How does a binder grip a surface where long, charged side chains on helices lie beside beta strands and scattered oily groups? Water already serves the polar atoms well, so whatever covers them must offer something in return. Here the binder is a nanobody, and the target is an antibiotic biosynthesis monooxygenase from Protofrankia.

Target sequence: MSASSTFRIVLTQQITPGREREFEETWLQVAPDAAKQPGNLGAWLVRSTDDPSTYYIFGEWANEQAYQEFQRNPEHLEHRKRLHALRTSFSAAAGTVVAHLPGVDARTYAEQAG

Starting nanobody: EVQLVESGGGLVQPGGSLRLSCTTSTSTFIEDEIGWYRQAPGKQRELVASIFDDGSADYADSMKGRFTISRDNARNTVFLEMNNLTTEDTAVYYCNAEVRLRRTGWEMYWGQGTQVTVSS

Folding the sequences together gives this model.
Amino acid sequence: MSASSTFRIVLTQQITPGREREFEETWLQVAPDAAKQPGNLGAWLVRSTDDPSTYYIFGEWANEQAYQEFQRNPEHLEHRKRLHALRTSFSAAAGTVVAHLPGVDARTYAEQAG
Amino acid sequence: EVQLVESGGGLVQPGGSLRLSCTTSTSTFIEDEIGWYRQAPGKQRELVASIFDDGSADYADSMKGRFTISRDNARNTVFLEMNNLTTEDTAVYYCNAEVRLRRTGWEMYWGQGTQVTVSS
């Protein structure tokens, strides 16, 4: 029995040492266009605590098809080239949500944001 | 697995021309995009040109008219023809492949690079 059909993508990348701030700034410039795509539910850019040149992007999508359409969008392809110039490696993993257990503080935070 | 081998770099005088080649290993792809990037000492790696498996190409604005990207799918080879070179084109040139092996994601591979030096 499925609790959810929403789609998640995890991108793992290594950034050229010394260029991490450039990557963060570039991502912040291009990410709002992704947030406007049909079916986008949000994203996080996360820096690894073990390796300052490793970053994760957690993307939330309504379904797999929405993510696939985003990947083929010409504006996204252009933005991806800018990001790749700062990467030494890149890979992706994907899945569908089986369950979500909200924490007590998450409910309080969401209600405050309103 | 995907491997990229660049060749064709070297020393050339200003105003000269070079053709770079990038040969990819045979692998199963849903689709791909092969590109050339370059990196001069102390500078960010930057896109030069890229080309999809259907032959459609994209160029950085500063490269238009001087550089031409093309591909020979039968030989798994992508070419970058560089004309009217100046000392500002001196850099290591890297081949990059973006390949879709699965419906949900892309993987990226870099070659080891080939040096282009424009000097009188």

All structures and binding outcomes are computed, not measured, and may be mistaken. Numbering runs sequentially along each chain, not by an antibody scheme. Each trial makes replacements in the current lead, the best nanobody so far, and is judged against it. CDR1, CDR2 and CDR3 are the nanobody's binding loops.

## Trial 1

Q: The starting design has no reliable pose, so the contacts of its CDR3 residues Trp106 and Met108 are unknown. Does W106Y/M108E help or harm binding?

A: It harms predicted binding. The variant has no reliable pose either, so contacts cannot explain the loss.

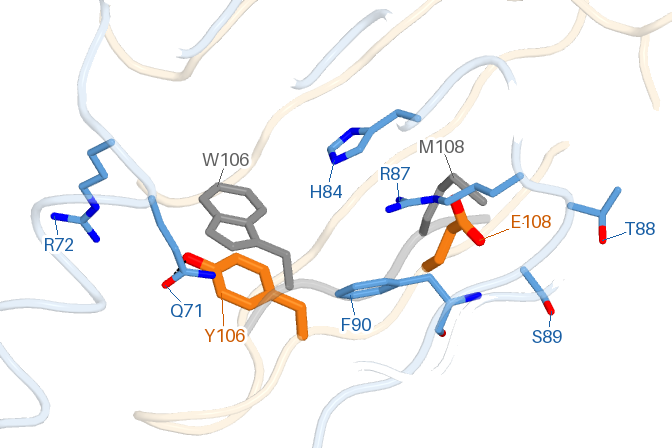
W106Y/M108E near target Gln71, His84 and Phe90, with old side chains gray, new ones orange and target residues blue. Each close-up shows one of several predicted models, with close polar atoms joined by dashes; a bond that most other predictions lack is treated as absent in the text.

## Trial 2

Q: R102K/R103L/T104I/M108I makes CDR3 oilier at positions with no known partners. Could it boost affinity?

A: No, predicted affinity falls. The placement stays uncertain, and no single replacement can be blamed.

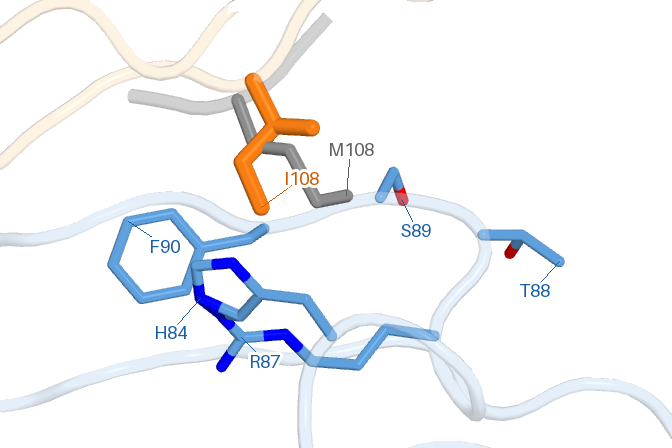
M108I near target His84, Arg87 and Phe90.

## Trial 3

Q: Ser56 and Asp58 in CDR2 also lack known contacts. Does S56Y/D58M make the binder less effective?

A: No, it is predicted to bind more effectively and becomes the current lead. A definite pose emerges, with binder Met58 against target Leu77 and binder Tyr56 grazing it. Covering that leucine probably suits these larger, less polar side chains.

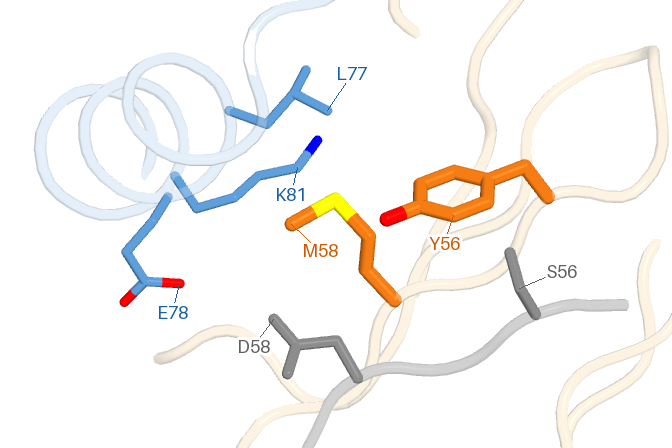
S56Y/D58M beside target Leu77, Glu78 and Lys81.

## Trial 4

Q: Glu98 in CDR3 forms a salt bridge with target Arg80 and a hydrogen bond to target His84. Is E98Y likely to make the binder stickier?

A: No, it is predicted to be far less sticky, and the pose becomes uncertain. With these neighbours, tyrosine apparently cannot make up for the acid's interactions.

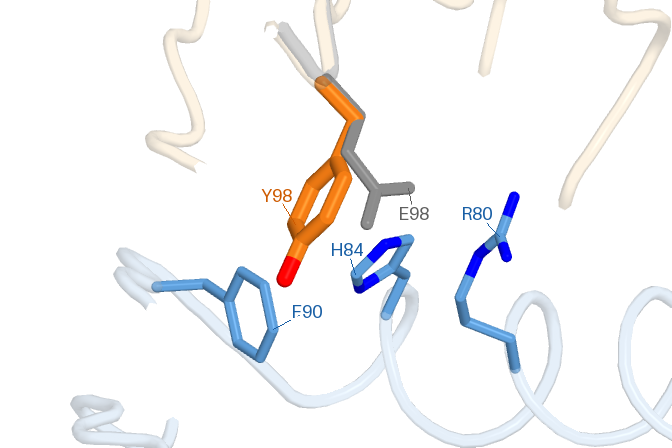
E98Y laid onto the earlier pose, near target Arg80, His84 and Phe90.

## Trial 5

Q: Gly105 in CDR3 just brushes target Ala92. Does G105R help or harm binding?

A: It helps in the prediction and is carried forward. Binder Arg105 only skims target Ala92 and Ala93, but binder Thr104 gains a backbone hydrogen bond with target Ala94, and binder Trp106 settles against target Ile9 and Tyr67. Replacing flexible glycine may steady the loop along the strand.

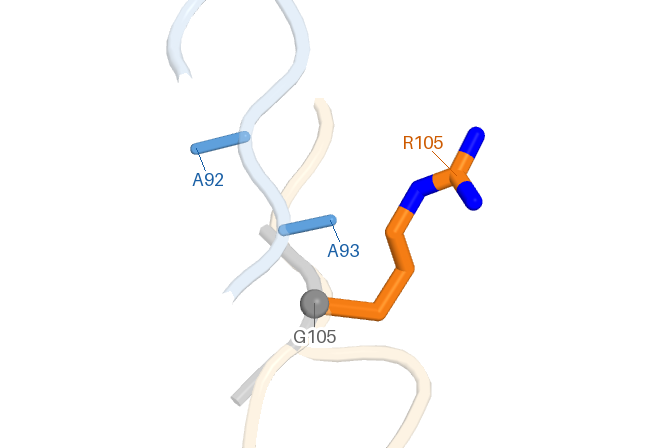
G105R beside target Ala92 and Ala93.

## Trial 6

Q: Binder Glu31 and Glu98 pair with target Arg72 and Arg80, while binder Arg105 and Trp106 lie along target Ala92. Could E31W/E98K/R105S/W106N boost affinity?

A: No, modelled affinity drops. The pose changes, and none of the new residues keeps a steady contact. Losing two acids and a large ring, while adding lysine near a positive patch, plausibly disfavors the old placement.

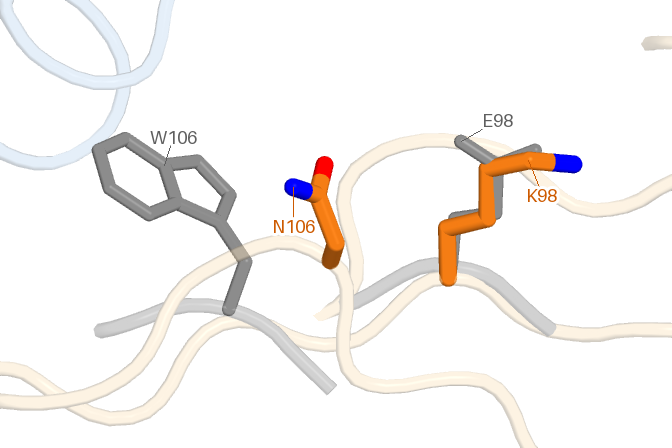
E98K/W106N with the old binder laid onto the new pose and no target residue close enough to draw.

## Trial 7

Q: Glu33 in CDR1 bridges target Arg80 and Lys81, and binder Trp106 rests on target Ile9, Tyr67, Gln71 and Ala92. Does E33D/W106Y make the binder less effective?

A: Yes, far less effective by prediction, with no dependable pose. Both replacements are conservative, but shrinking two anchors together may be too much for this lead.

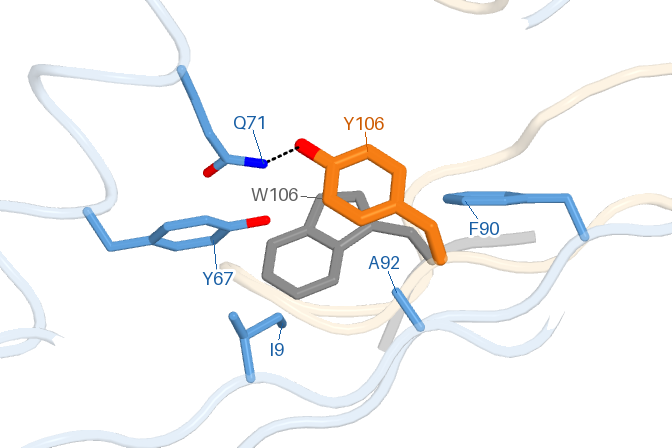
W106Y among target Ile9, Tyr67, Gln71 and Ala92.

## Trial 8

Q: Binder Thr104 touches target Phe7 and bonds to the backbone of target Ala94, while binder Arg105 skims the same strand. Is T104V/R105T likely to make the binder stickier?

A: No, it is predicted to be less sticky. Binder Val104 keeps the packing and reaches target Glu64, but the backbone bond goes, and binder Trp106 leaves target Ile9. The loop probably sits less snugly.

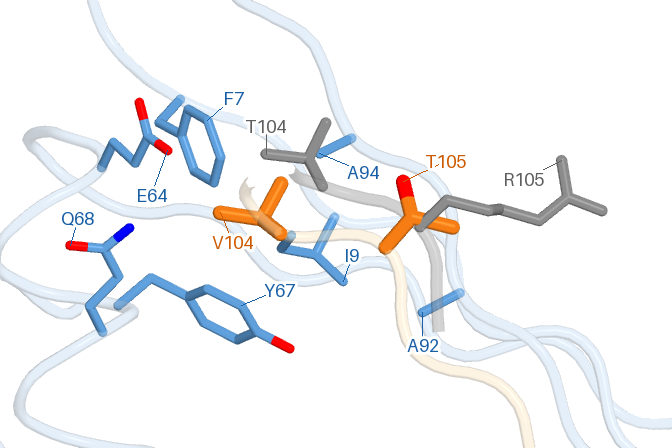
T104V/R105T near target Phe7, Glu64, Ala92 and Ala94.

## Trial 9

Q: Binder Glu33 and Glu98 share target Arg80, binder Ser50 grazes target Lys81, and binder Met58 covers target Leu77. Does E33T/S50T/M58Y/E98Y help or harm binding?

A: It greatly harms predicted binding, leaving no trustworthy pose. Removing both acids facing the positive helix is a likely cause, though the replacements cannot be separated.

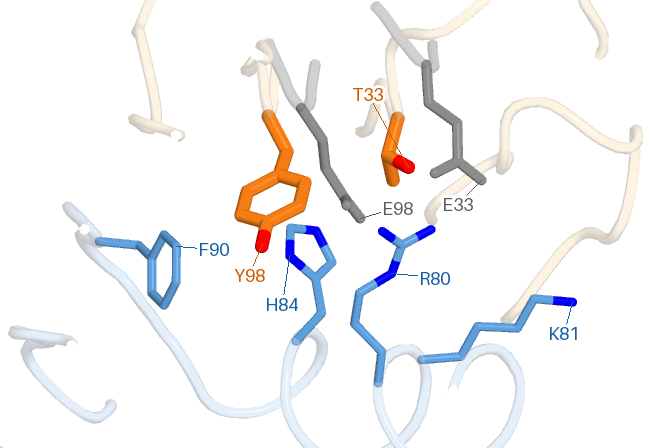
E33T/E98Y near target Arg80, Lys81 and His84.

## Trial 10

Q: Binder Arg103 forms a salt bridge with target Glu64, and binder Thr104 meets target Phe7 and Ala94. Could R103K/T104A boost affinity?

A: No, predicted affinity stays about level, and the current lead stands. Binder Lys103 hardly reaches the glutamate. Binder Ala104 loses the phenylalanine but keeps the backbone bond to target Ala94, suggesting that backbone fit matters more here than bulk.

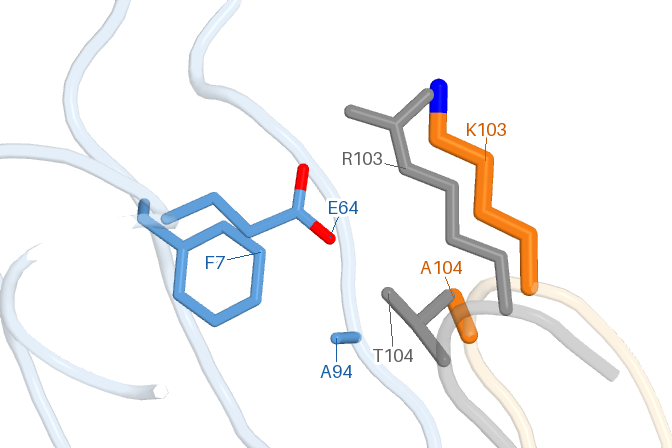
R103K/T104A beside target Phe7, Glu64 and Ala94.

## Trial 11

Q: Binder Ser50, Phe52, Glu98 and Thr104 meet target Lys81, Leu77, Arg80 and Ala94, respectively. Does S50D/F52L/E98L/T104I make the binder less effective?

A: Yes, it is predicted to bind less well. All four new residues find packing, binder Leu98 on target Phe90, but the old salt bridge to target Arg80 and hydrogen bonds to target His84 and Ala94 vanish. The packing apparently does not repay those losses.

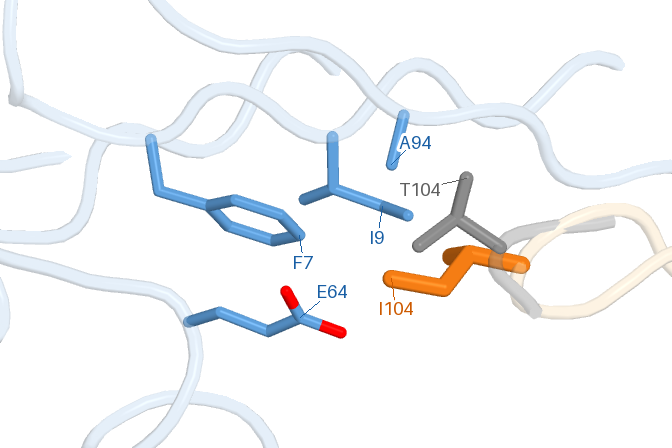
T104I near target Phe7, Glu64 and Ala94.

## Trial 12

Q: Binder Ser50 lies at the edge of target Lys81, and Glu107 in CDR3 rests on target Ser91. Is S50K/E107I likely to make the binder stickier?

A: No, it is modelled as far less sticky, with no settled pose. Repulsion between lysines could be responsible, as could losing the CDR3 acid.

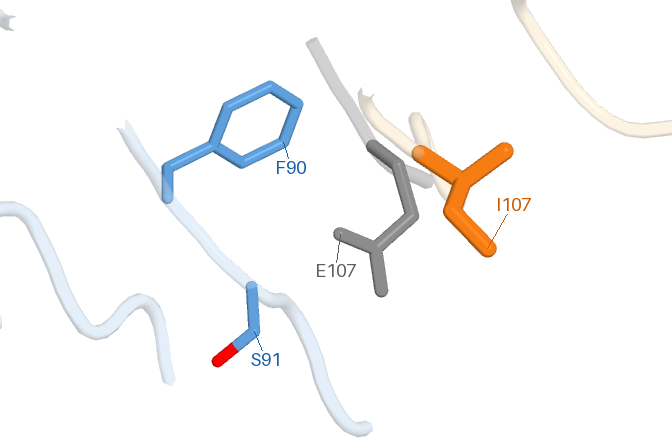
E107I beside target Phe90 and Ser91.

## Trial 13

Q: With G105R in place, binder Glu98 still engages target Arg80 and His84. Does E98Y help or harm binding now?

A: It again harms predicted binding severely, and no clear pose remains. The change farther along CDR3 evidently does not make this replacement tolerable.

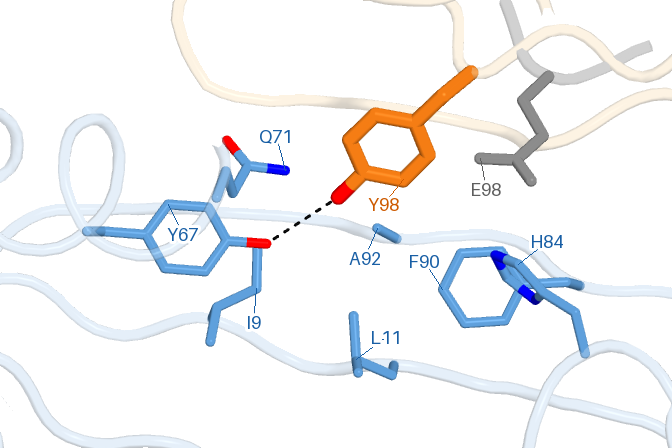
E98Y near target Tyr67, Gln71, His84 and Phe90.

## Trial 14

Q: In CDR2, Ser50 brushes target Lys81 and Phe52 leans on target Leu77. Could S50W/F52I boost affinity?

A: No, computed affinity is about the same, so neither is kept. Binder Trp50 reaches target His84, and binder Ile52 still covers the leucine. Binder Asp53 gains a salt bridge to target Arg72 while binder Glu33 loses one to target Lys81, so gains and losses may cancel.

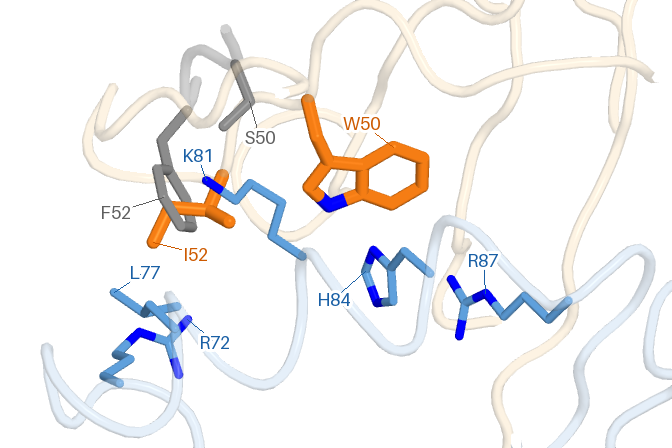
S50W/F52I near target Leu77, Lys81 and His84.

## Trial 15

Q: Binder Arg103 pairs with target Glu64, and binder Glu107 lies against target Ser91. Does R103N/E107T make the binder less effective?

A: Yes, predicted binding is much weaker. Binder Asn103 has no steady partner, binder Thr107 only grazes the strand, and binder Trp106 loses target Ile9 and Tyr67. The two original residues may help hold the loop between them in place.

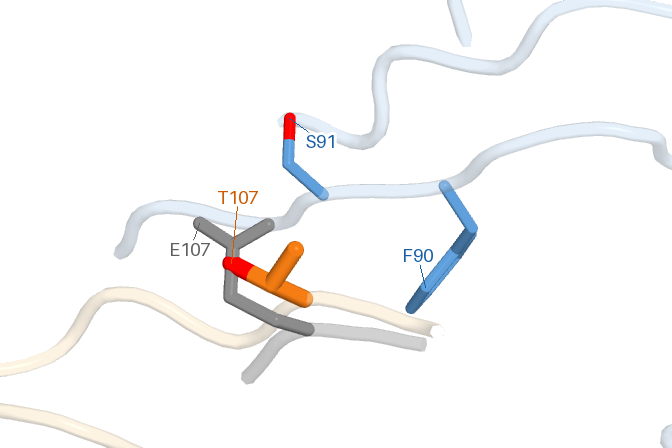
E107T beside target Phe90 and Ser91.

## Trial 16

Q: Binder Phe52 and Glu107 touch target Leu77 and Ser91, respectively. Is F52L/E107Q likely to make the binder stickier?

A: No, it is expected to be far less sticky. The pose shifts, with binder Leu52 on target Arg72 and binder Gln107 bonded to the backbone of target Thr88. Binder Glu33 and Glu98 both lose their bridges to target Arg80, which probably outweighs the new contacts.

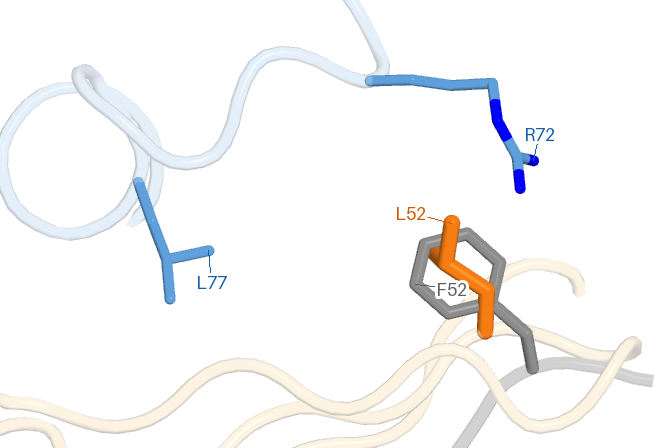
F52L near target Arg72 and Leu77.

## Trial 17

Q: Binder Glu33 and Phe52 hold the target helix bearing Leu77, Arg80 and Lys81, while binder Arg105 and Trp106 flank target Ala92. Does E33T/F52Y/R105S/W106F help or harm binding?

A: It does great harm in the prediction, and the placement becomes uncertain. As in trial 9, threonine removes the charge at binder position 33, a plausible but unisolated cause.

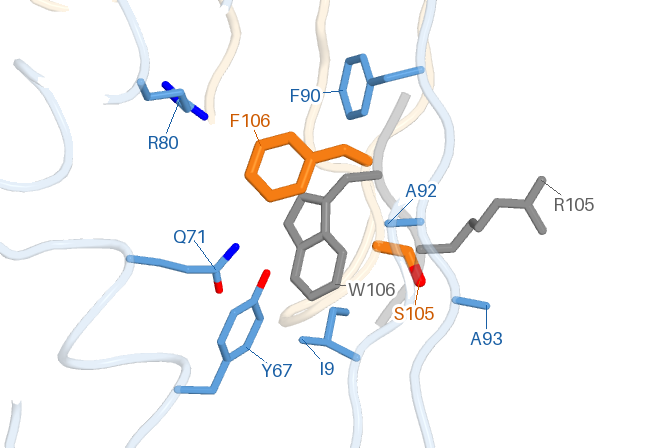
R105S/W106F near target Ile9, Tyr67 and Ala92.

## Trial 18

Q: Binder Glu33 and Glu98 both bridge to target Arg80, binder Ser50 grazes target Lys81, and binder Phe52 covers target Leu77. Could E33D/S50G/F52T/E98Y boost affinity?

A: Yes, predicted affinity rises, and all four enter the current lead. Binder Asp33 keeps the bridges to target Arg80 and Lys81, and binder Thr52 stays on the leucine. Binder Tyr98 lies against target Arg80, His84 and Phe90 and hydrogen-bonds to target Gln71.

E98Y fails alone, so its companions matter. Smaller side chains at binder positions 33, 50 and 52 may let the surfaces settle around the ring while preserving charge pairing.

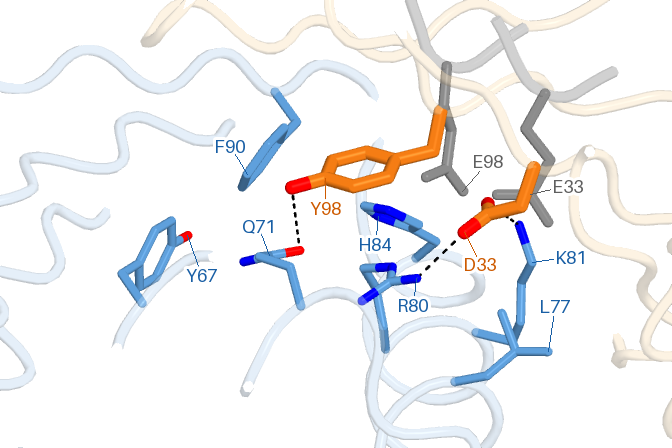
E33D/E98Y among target Gln71, Arg80, Lys81, His84 and Phe90.

## Trial 19

Q: Asp32 in CDR1 has no steady partner, and binder Trp106 rests on target Ile9, Tyr67 and Ala92. Does D32E/W106Y make the binder less effective?

A: No, it is predicted to be more effective, and both are kept. Binder Glu32 forms a salt bridge with target Arg72, probably thanks to its extra reach. Binder Tyr106 meets target Tyr67 and Gln71 and retains the backbone bond to target Ala92. W106Y also appears in two losing variants, so it may be merely tolerated here.

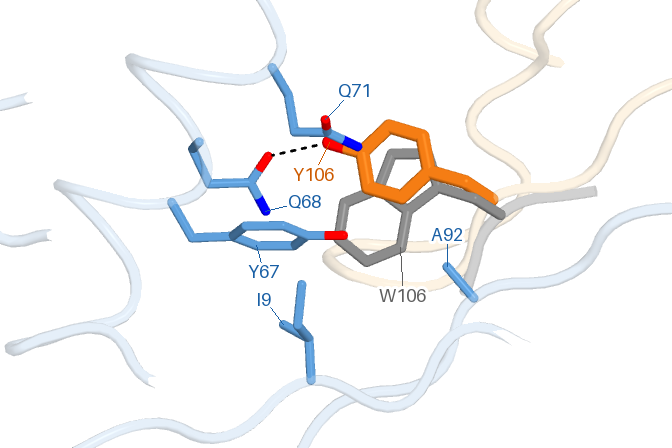
W106Y near target Tyr67, Gln71 and Ala92.

## What the target wants

The best design carries D32E/E33D/S50G/F52T/S56Y/D58M/E98Y/G105R/W106Y. It has a confidently modelled interface and is predicted to bind far better than the start.

Final nanobody: EVQLVESGGGLVQPGGSLRLSCTTSTSTFIEEDIGWYRQAPGKQRELVAGITDDGYAMYADSMKGRFTISRDNARNTVFLEMNNLTTEDTAVYYCNAYVRLRRTRYEMYWGQGTQVTVSS

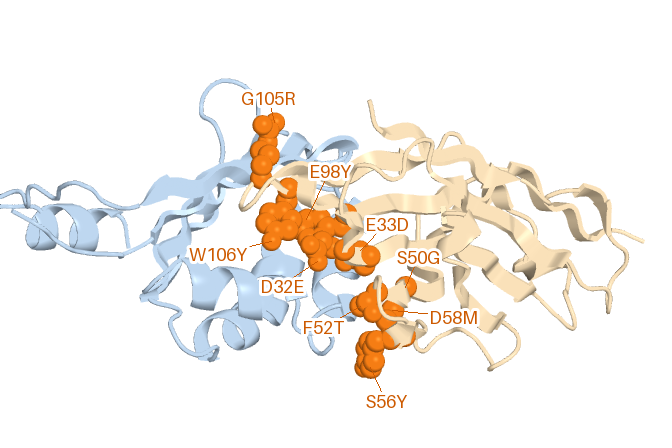
The final complex, with the target pale blue, the binder pale orange and side chains that differ from the start as orange spheres.

Along the helices, the predictions favor acids at binder positions 32, 33 and 53, facing target Arg72, Arg80 and Lys81, and a cover of binder Thr52, Tyr56 and Met58 over target Leu77. Tyrosine is favored at binder position 98 only alongside smaller residues at 33, 50 and 52, with 33 still acidic. Otherwise, designs with glutamate there fare better.

Along the strands, they favor a CDR3 whose Tyr106 and Met108 pair backbone to backbone with target Ala92 and Phe90. That loop does best with a positive residue at 103 near target Glu64, threonine or alanine at 104, arginine over glycine at 105, an aromatic ring at 106 and glutamate at 107. Framework residues Tyr37, Leu47 and Trp110 of the binder add packing around target Lys81 and Ala85.

The predictions disfavor combinations that remove the acid at binder position 33 or 107, or that aim lysine at the positive helix. They also show that a replacement must be judged together with its neighbours.